# Shaping a minibinder against a bacterial acetyltransferase

The target is a GCN5-related N-acetyltransferase from Gammaproteobacteria, possibly one domain of a larger protein.

Target sequence: MIKKQDNQKTQAEVTMKIELRKAIPADSAFLLELRGQTMGPHIAAMGLPTSKEDYLERVNYRFDDAKIIMVDNHPAGLFKTCFLADKNQWFLVQIQVHPDFQNRRIGYTLVNQLLEQAAHDHADVYLTVFKSNPAQHLYLRLGFKQVGETEHEYEMLWTPKSAL

Starting design, a 68-residue minibinder: MLELRADMTPAEAKAAIERHLREHPGELSAATWDYLLSSVNQMVDGYPDEPLDESEVAFFEGIIEANR

Structure prediction before any mutation:
């Protein structure tokens, strides 16, 4: 009779366990494939290079900040954030969720957790997102606002207002 | 003709895209089908059961209209 209450809560919590672990160099093959699957169509729609070398450059960018999203001990994605102390601002560098983990709200859950951390820190959250990437709509639904753009990307900002 | 509306959820839009691809694969390029599917899969991951708003429908319509 180990987890009777857990059985009731487990049914309500069968969304999965989402854990983050620090990425290591051995994860690079997974991250290359993940980028091709999640970002490739959006990068191509922008007319940008989609070679393995271009993907590796983005995989290596701020690699020390990279976390592997783990779902039930399976690699399920990438969550890369860093805190910019000079700006008192979180930077959501990259988030990618493997297609096999669809319909589980992993992206929503992790971004929302970052927003909760930022609210606690009295800090903004900044990101850029390709204009071709529908993730911009998830960020709008979470309360980000477009604050600028480049040729290929929107710049988006979330400000802690405790509007809950 | 593939038709997406604001009263659809992302899950319903995905089913419509997949059905239309099966029935009319030559209507859009392979790259455009990949772009549509990648896009709707991300929305399904985030909010599978919340109806699309007008900007989200316009996003998909833009992909389709840009196709030859």
């Amino acid at each position: 009779m180990i987890k009777k209450q857990d059985n009731q809560k487990t049914q309500a919590e069968v969304t999965m366990k989402i854990e983050l672990r620090k990425a290591i160099p051995a994860d690079s093959a997974f991250l290359l494939e993940l980028r091709g699957q999640t970002m490739g169509p959006h990068i191509a729609a922008m007319g940008l290079p989609t070679s393995k070398e271009d993907y590796l450059e983005r995989v290596n960018y701020r690699f020390d900040d990279a976390k592997i999203i783990m779902v039930d001990n399976h690699p399920a994605g990438l969550f890369k954030t860093c805190f910019l102390a000079d700006k008192n601002q979180w930077f959501l560098v990259q988030i990618q969720v493997h297609p096999d983990f669809q319909n589980r709200r992993i992206g929503y859950t992790l971004v929302n957790q970052l927003l909760e951390q930022a609210a606690h820190d009295h800090a903004d959250v900044y990101l850029t997102v390709f204009k071709s990437n529908p993730a911009q709509h998830l960020y709008l639904r979470l309360g980000f606002k477009q604050v600028g753009e480049t040729e290929h990307e929107y710049e988006m900002l979330w400000t802690p207002k405790s509007a809950l | 003709m593939l038709e997406l509306r604001a009263d659809m959820t992302p899950a319903e839009a995905k089913a419509a895209i997949e059905r239309h691809l099966r029935e009319h694969p030559g209507e859009l390029s392979a790259a455009t089908w990949d772009y549509l599917l990648s896009s709707v899969n991300q929305m399904v991951d985030g909010y599978p059961d919340e109806p699309l708003d007008e900007s989200e429908v316009a996003f998909f319509e833009g992909i389709i209209e840009a196709n030859r």

The site spans three stretches of the target: Pro41 and His42 in a helix, and the loop-and-helix segments Gln102 to Tyr108 and Lys131 to Leu142. All structures and outcomes here are model predictions, unverified by experiment.

Each mutant is built on the running best and compared with it. Mutated residues belong to the binder, and the residues they touch belong to the target.

## 1. Y47W, E50D, E56R

In the starting design, Tyr47 packs against Leu138 and Arg141. Glu50 and Glu56 both form salt bridges with Arg141, and Glu56 also rests on His137.

The combination is expected to hurt badly, and the model finds no reliable binding mode. Shortening one acid and making the other positive probably undoes the charge pairing around Arg141.

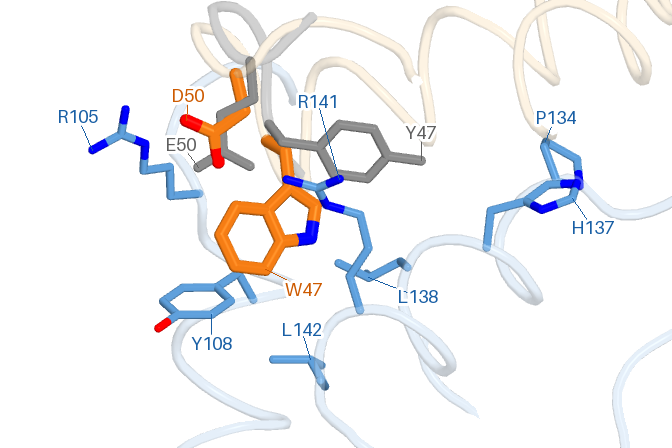
Y47W and E50D near Leu138 and Arg141, with old side chains gray, new ones orange and target residues blue. Dashes in these pictures mark polar contacts in a single prediction; the discussion ignores those that don't recur across predictions.

## 2. D45G, P48K, E50K

Asp45 hydrogen-bonds to the backbone of Arg105 and Gly107, Pro48 lies against Asn103, and Glu50 pairs with Arg141.

Predicted binding suffers heavily. Gly45 makes backbone bonds to Gln102 and Arg105 but loses Gly107, while the lysines only graze Asn103 and Arg141. Added positive charge likely suits this arginine-bearing surface poorly.

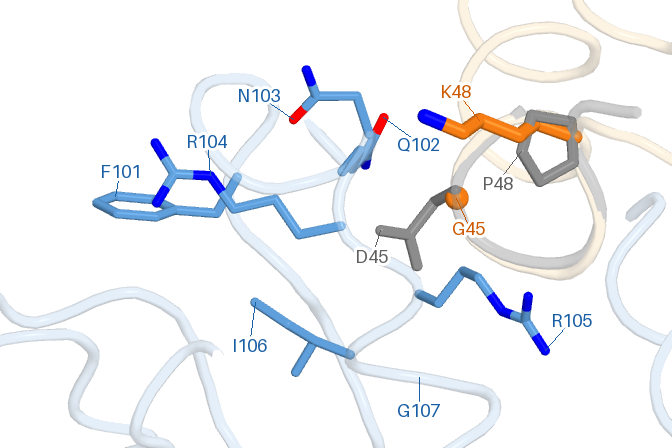
D45G and P48K beside the target stretch from Phe101 to Gly107.

## 3. S39V, P51R

Ser39 sits against Pro134, and the backbone of Pro51 hydrogen-bonds to Arg141.

These mutations are expected to hurt severely, leaving the binder's placement uncertain. Branched valine may crowd Pro134, and Arg51 could repel Arg141.

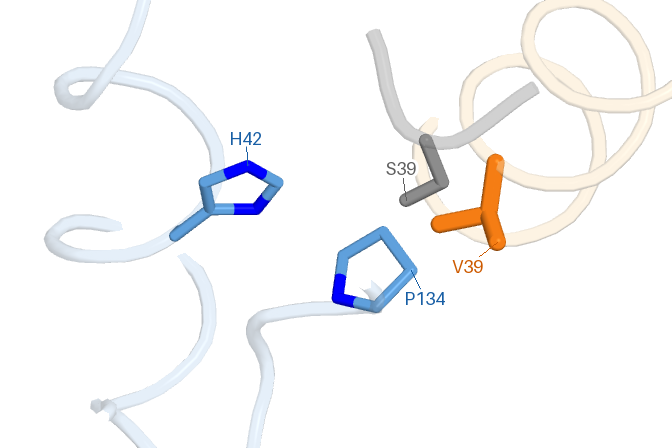
S39V with the target's His42 and Pro134.

## 4. D45Y, G46D

Asp45 bonds to the backbone of Arg105 and Gly107, while Gly46 brushes Arg105, Tyr108 and Leu138.

A large loss is predicted, with no convincing complex. Tyrosine cannot mimic a compact carboxylate, and the loop may need glycine's flexibility or small size.

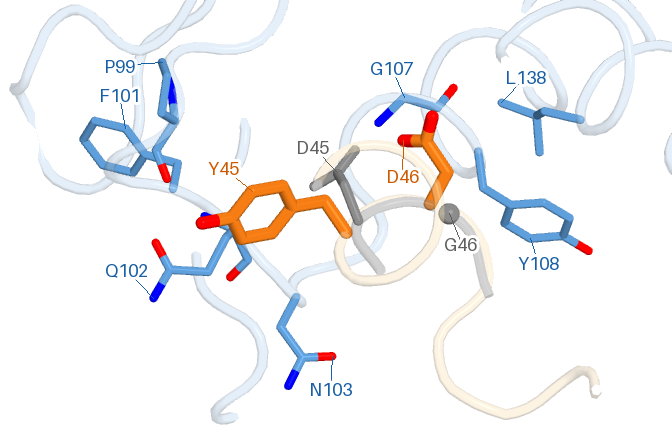
D45Y and G46D laid onto the earlier design's pose, near Asn103, Gly107 and Tyr108.

## 5. S39A, V44T, E54P

Ser39 contacts Pro134 and Val44 contacts Asn103. Glu54, in the binder's third helix, has no steady partner.

This trio is expected to help, and it becomes the running best. Ala39 stays on Pro134, Thr44 lightly touches Arg141, and Pro54 remains off the interface. The binder's Tyr35 gains a hydrogen bond to His42 and its Asn41 gains one to Asn103, though some packing by its Tyr35 and Ser38 is lost. Alanine plausibly suits both its helix and the nonpolar proline ring, but the credit cannot be divided.

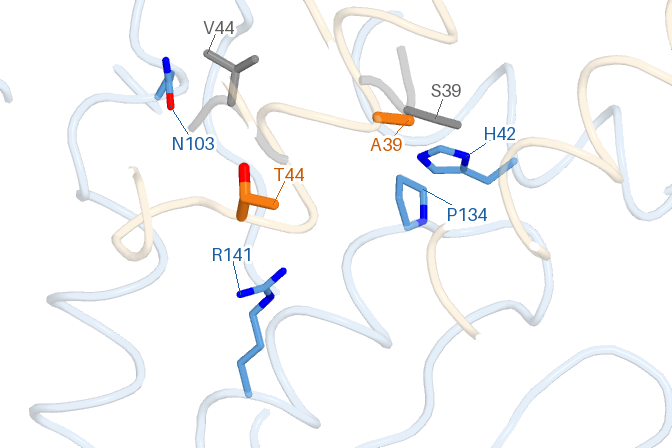
S39A and V44T with the target's His42, Asn103, Pro134 and Arg141.

## 6. Q42N, Y47W

Gln42 packs against Pro134. Tyr47 now lies on Tyr108, Leu138 and Arg141, and hydrogen-bonds to the Arg141 backbone.

The pair is expected to hurt a great deal, and no dependable pose emerges. Asparagine may fall short of Pro134, or tryptophan may be too wide for its slot.

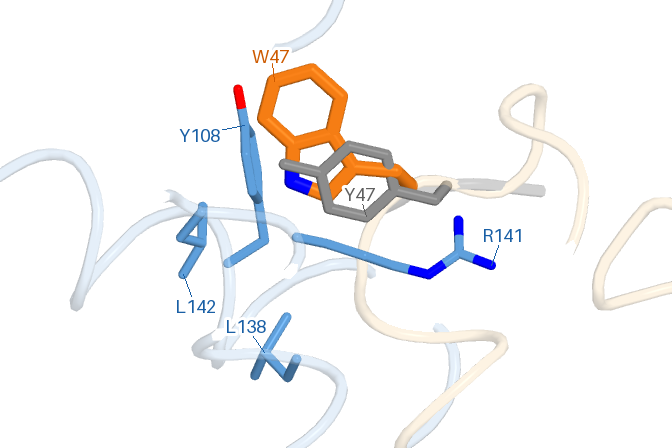
Y47W among Tyr108, Leu138, Arg141 and Leu142.

## 7. S38E, E50M

In the running best, Ser38 only skims Gln102, and Glu50 only skims Arg141.

The mutant fares far worse in the prediction. Met50 packs against Arg141, but Glu38 merely grazes the target's Thr38 and Gln102. The binder also loses its Asn41 bond to Asn103, its Gly46 bond to Arg105 and its Tyr35 contact with Pro41, which probably outweighs the new packing.

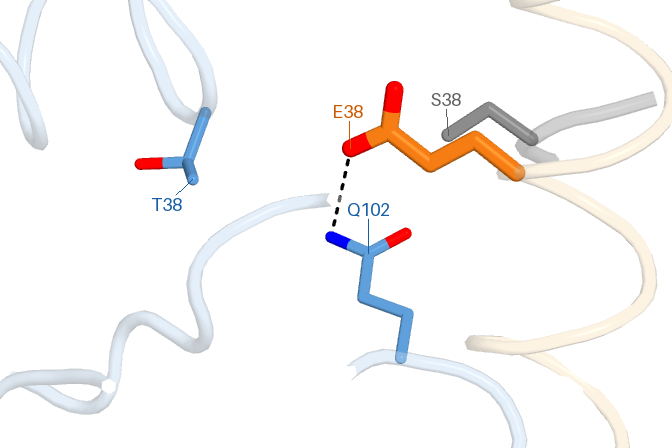
S38E near the target's Thr38 and Gln102.

## 8. P48Y, P51Y, E56L

Pro48 lightly touches Arg105, Pro51 bonds to Arg141 through its backbone, and Glu56 engages His137 and Arg141.

Together these are expected to hurt sharply, and the model cannot place the binder with confidence. Leucine cannot form the salt bridge, and removing both prolines may loosen the loop.

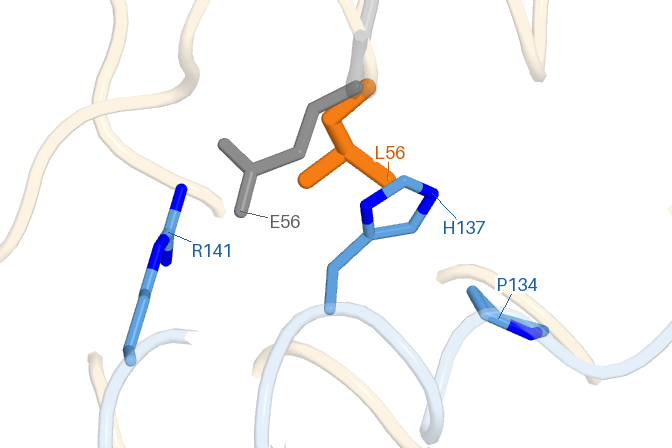
E56L with Pro134, His137 and Arg141.

## 9. E56Y, F59Y

Glu56 holds His137 and Arg141, while Phe59 covers Ser132, Asn133, Pro134 and His137.

Expected binding drops steeply, with no trustworthy pose. The lost negative charge is a likely cause, though Tyr59's hydroxyl could also fit poorly.

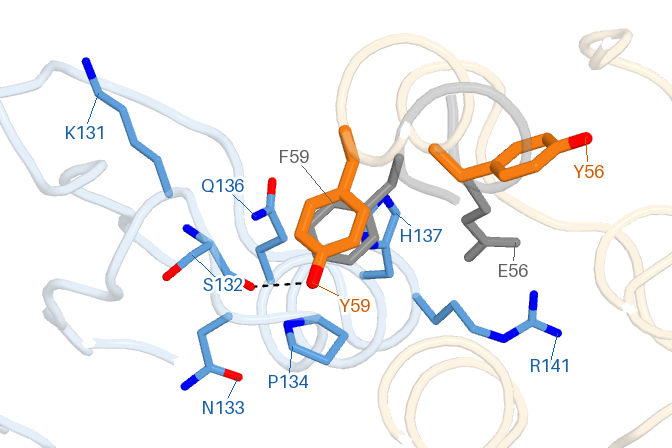
F59Y and E56Y along Lys131 to Pro134, His137 and Arg141.

## 10. E50Q, F59P

Glu50 has only a glancing contact with Arg141, whereas Phe59 spreads from Ser132 to His137.

The change is expected to hurt greatly. Gln50 packs against Arg141 and bonds to it through its backbone, but Pro59 scarcely reaches His137, and hydrogen bonds to Ser132, Asn103 and Arg105 disappear. Proline removes a broad packing surface and probably distorts the binder's third helix.

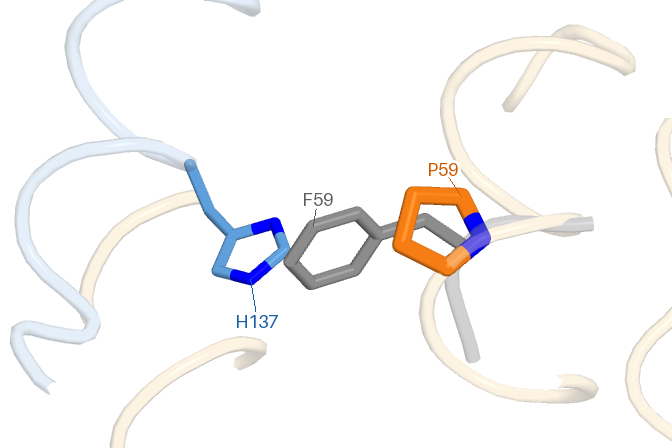
F59P near His137, with the old binder laid onto the new pose.

## 11. D45S, S55K, E56Y

Asp45 now packs on Arg105 and bonds to the backbone of Arg105, Gly107 and Tyr108. Ser55 brushes His137, and Glu56 pairs with Arg141.

The prediction is much poorer and gives no settled complex. Two acidic anchors go at once, and serine is probably too short to replace aspartate's bonds.

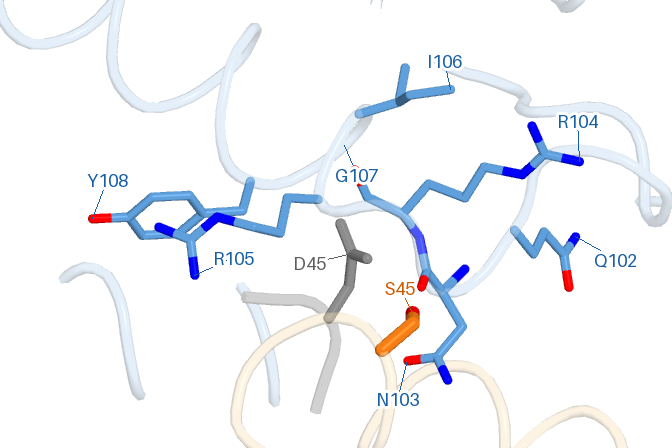
D45S laid onto the earlier design's pose, beside Gln102 to Tyr108.

## 12. L52N, E56Q

Leu52 just reaches Arg141, while Glu56 forms its salt bridge there and rests on His137.

This mutant is expected to hurt binding badly, with no credible pose. Glutamine keeps glutamate's shape, which suggests that the charge matters, although losing Leu52 could also unsettle the loop.

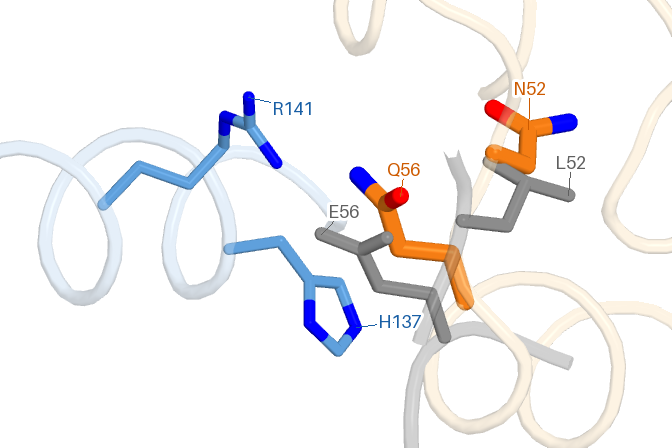
E56Q and L52N with His137 and Arg141.

## 13. A39R, M43L, D45G

Ala39 and Met43 both touch Pro134. Met43 also packs on His137 and bonds to Arg141 through its backbone, while Asp45 grips the backbone of Arg105, Gly107 and Tyr108.

A severe setback is predicted, and the binding mode becomes unclear. Arginine may be too large beside Pro134, leucine may fit differently from flexible methionine, and glycine has no carboxylate to offer.

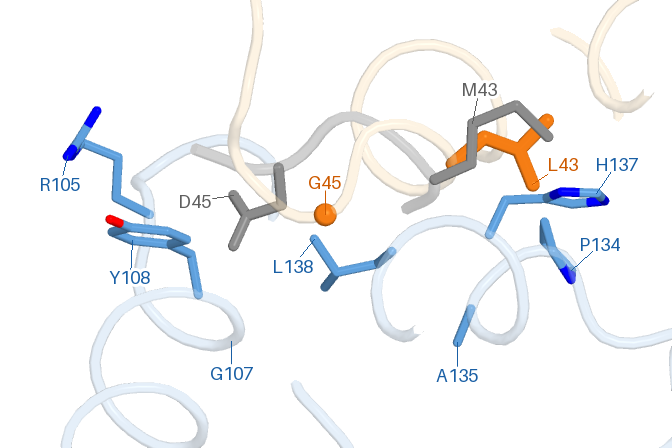
D45G and M43L laid onto the earlier design's pose, near Arg105, Gly107, Pro134 and His137.

## 14. E18R, Y47F

Glu18, in the binder's first helix, makes no lasting target contact. Tyr47 packs on Tyr108, Leu138 and Arg141, and bonds to the Arg141 backbone.

The two are expected to help, and both carry forward in the running best. Phe47 gives up the hydrogen bond but keeps the packing and adds Leu142. A plain aromatic ring probably suits this largely nonpolar patch, although Arg18 may contribute without touching the target.

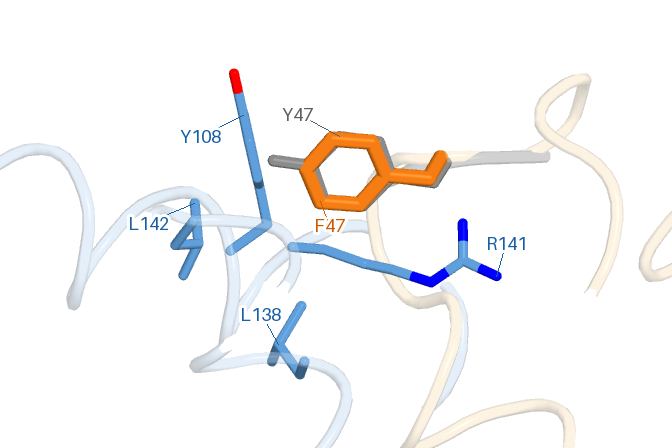
Y47F among Tyr108, Leu138, Arg141 and Leu142.

## 15. T44Y, S55T

Thr44 now packs against Arg141, and Ser55 grazes His137.

This pairing is expected to hurt substantially. Tyr44 packs on Arg141 and hydrogen-bonds to it, while Thr55 still only grazes His137. However, the binder's Pro51 loses its bond to Arg141 and its Asn41 loses the bond to Asn103. The bulky ring may disturb the existing arrangement around the arginine.

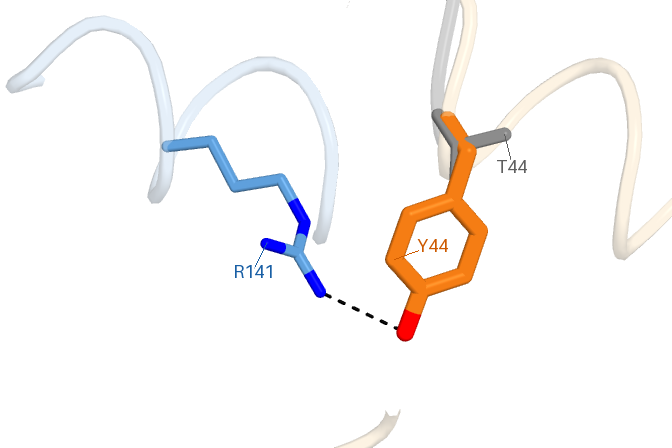
T44Y beside Arg141.

## 16. S55T, F59M

Ser55 sits at the edge of His137, and Phe59 covers Ser132, Asn133, Pro134 and His137.

Little difference is expected, so the running best stays. Thr55 remains peripheral, and Met59 packs on Pro134, Gln136 and His137. The binder gains a Glu50 salt bridge to Arg141 and a Met43 backbone bond to Leu138, but its Asn41 bond to Asn103 and Gln42 packing on Pro134 go. Methionine seems an adequate hydrophobic substitute. Since S55T is tolerated here, T44Y is the likelier cause of mutant 15's loss.

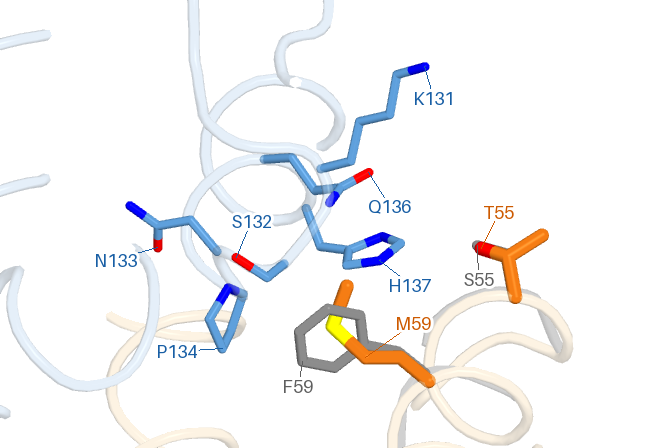
F59M and S55T near Pro134, Gln136 and His137.

## 17. F60L, E61L

Phe60 and Glu61 lie in the binder's third helix, and neither has a steady target contact.

The double mutation is expected to help and becomes the running best. Neither leucine engages the target, so contacts do not explain the gain. Better helix stability or internal packing is one possibility.

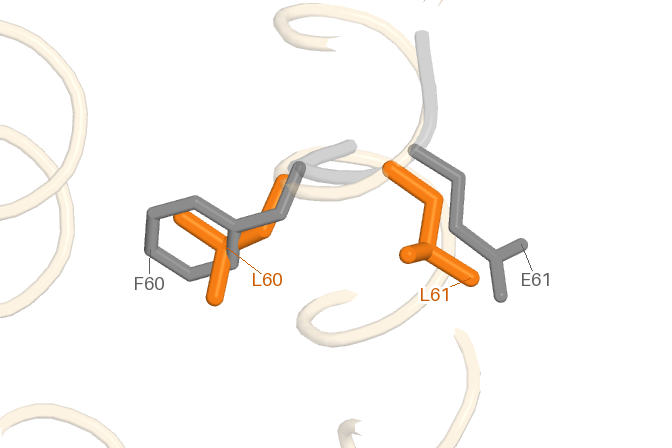
F60L and E61L, with no target residue close enough to be drawn.

## 18. D45V, E50M, E56L

Asp45 bonds to the backbone of Arg105, Gly107 and Tyr108. Glu50 brushes Arg141, and Glu56 pairs with it while touching His137.

Swapping all three is expected to hurt drastically, and no reliable complex is found. Nonpolar side chains can supply neither the hydrogen bonds nor the salt bridge, which likely explains the loss.

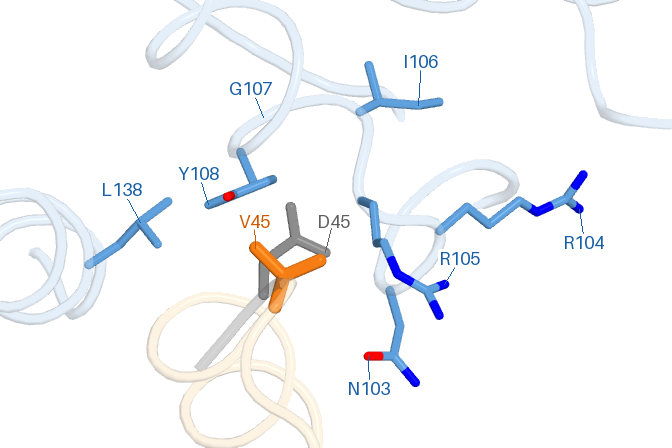
D45V laid onto the earlier design's pose, beside Asn103 to Tyr108 and Leu138.

## 19. F47W, L52K

Phe47 nestles against Tyr108, Leu138, Arg141 and Leu142, and Leu52 lightly touches Arg141.

Predicted binding is far weaker. Trp47 keeps only Tyr108, Lys52 still just brushes Arg141, and the binder's Pro51 loses its bond to that arginine. New hydrogen bonds to His42 and Asn103 do not compensate. Tryptophan appears too bulky, consistent with mutants 1 and 6, though it is never tested alone.

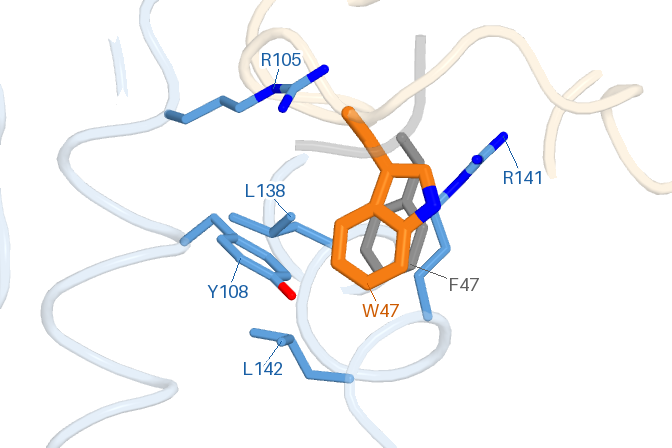
F47W with Arg105, Tyr108, Leu138, Arg141 and Leu142.

## What this target wants from a binder

The best design is mutant 17, which carries E18R, S39A, V44T, Y47F, E54P, F60L and E61L. It is predicted to bind far better than the start, with a confidently modelled interface.

Final design: MLELRADMTPAEAKAAIRRHLREHPGELSAATWDYLLSAVNQMTDGFPDEPLDPSEVAFLLGIIEANR

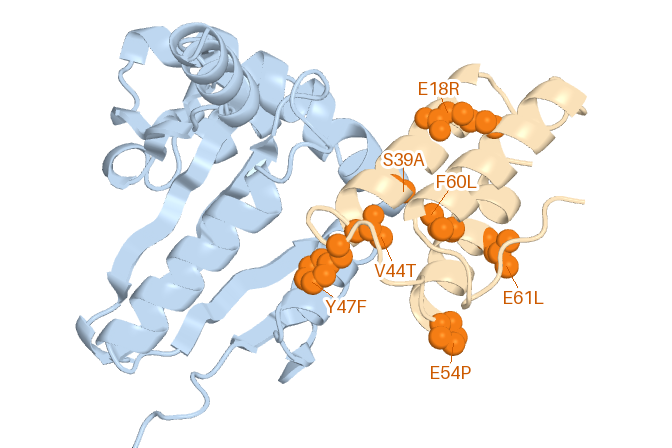
The final complex, with the target pale blue, the binder pale orange and side chains that differ from the start as orange spheres.

The predictions favor two acidic anchors on the binder: Asp45 against the backbone of the target's Arg105, Gly107 and Tyr108, and Glu56 paired with its Arg141. Every mutant that replaces either does much worse, though always alongside other mutations.

They also favor well-sized nonpolar side chains. Phenylalanine at binder position 47 fits the target's Tyr108, Leu138 and Leu142. Around the target's Pro134 and His137, the binder does well with a small alanine at 39, methionine at 43, and phenylalanine or methionine at 59. Its Tyr35, Asn41 and Gln42 add contacts with the target's His42, Asn103 and Pro134 respectively, while its Thr44 and Pro51 backbone help hold Arg141.

The predictions argue against positive charge near the target's Arg141, extra bulk at binder positions 39, 44 and 47, and proline at 59. A new contact seems to be worth little if it costs the existing hydrogen bonds.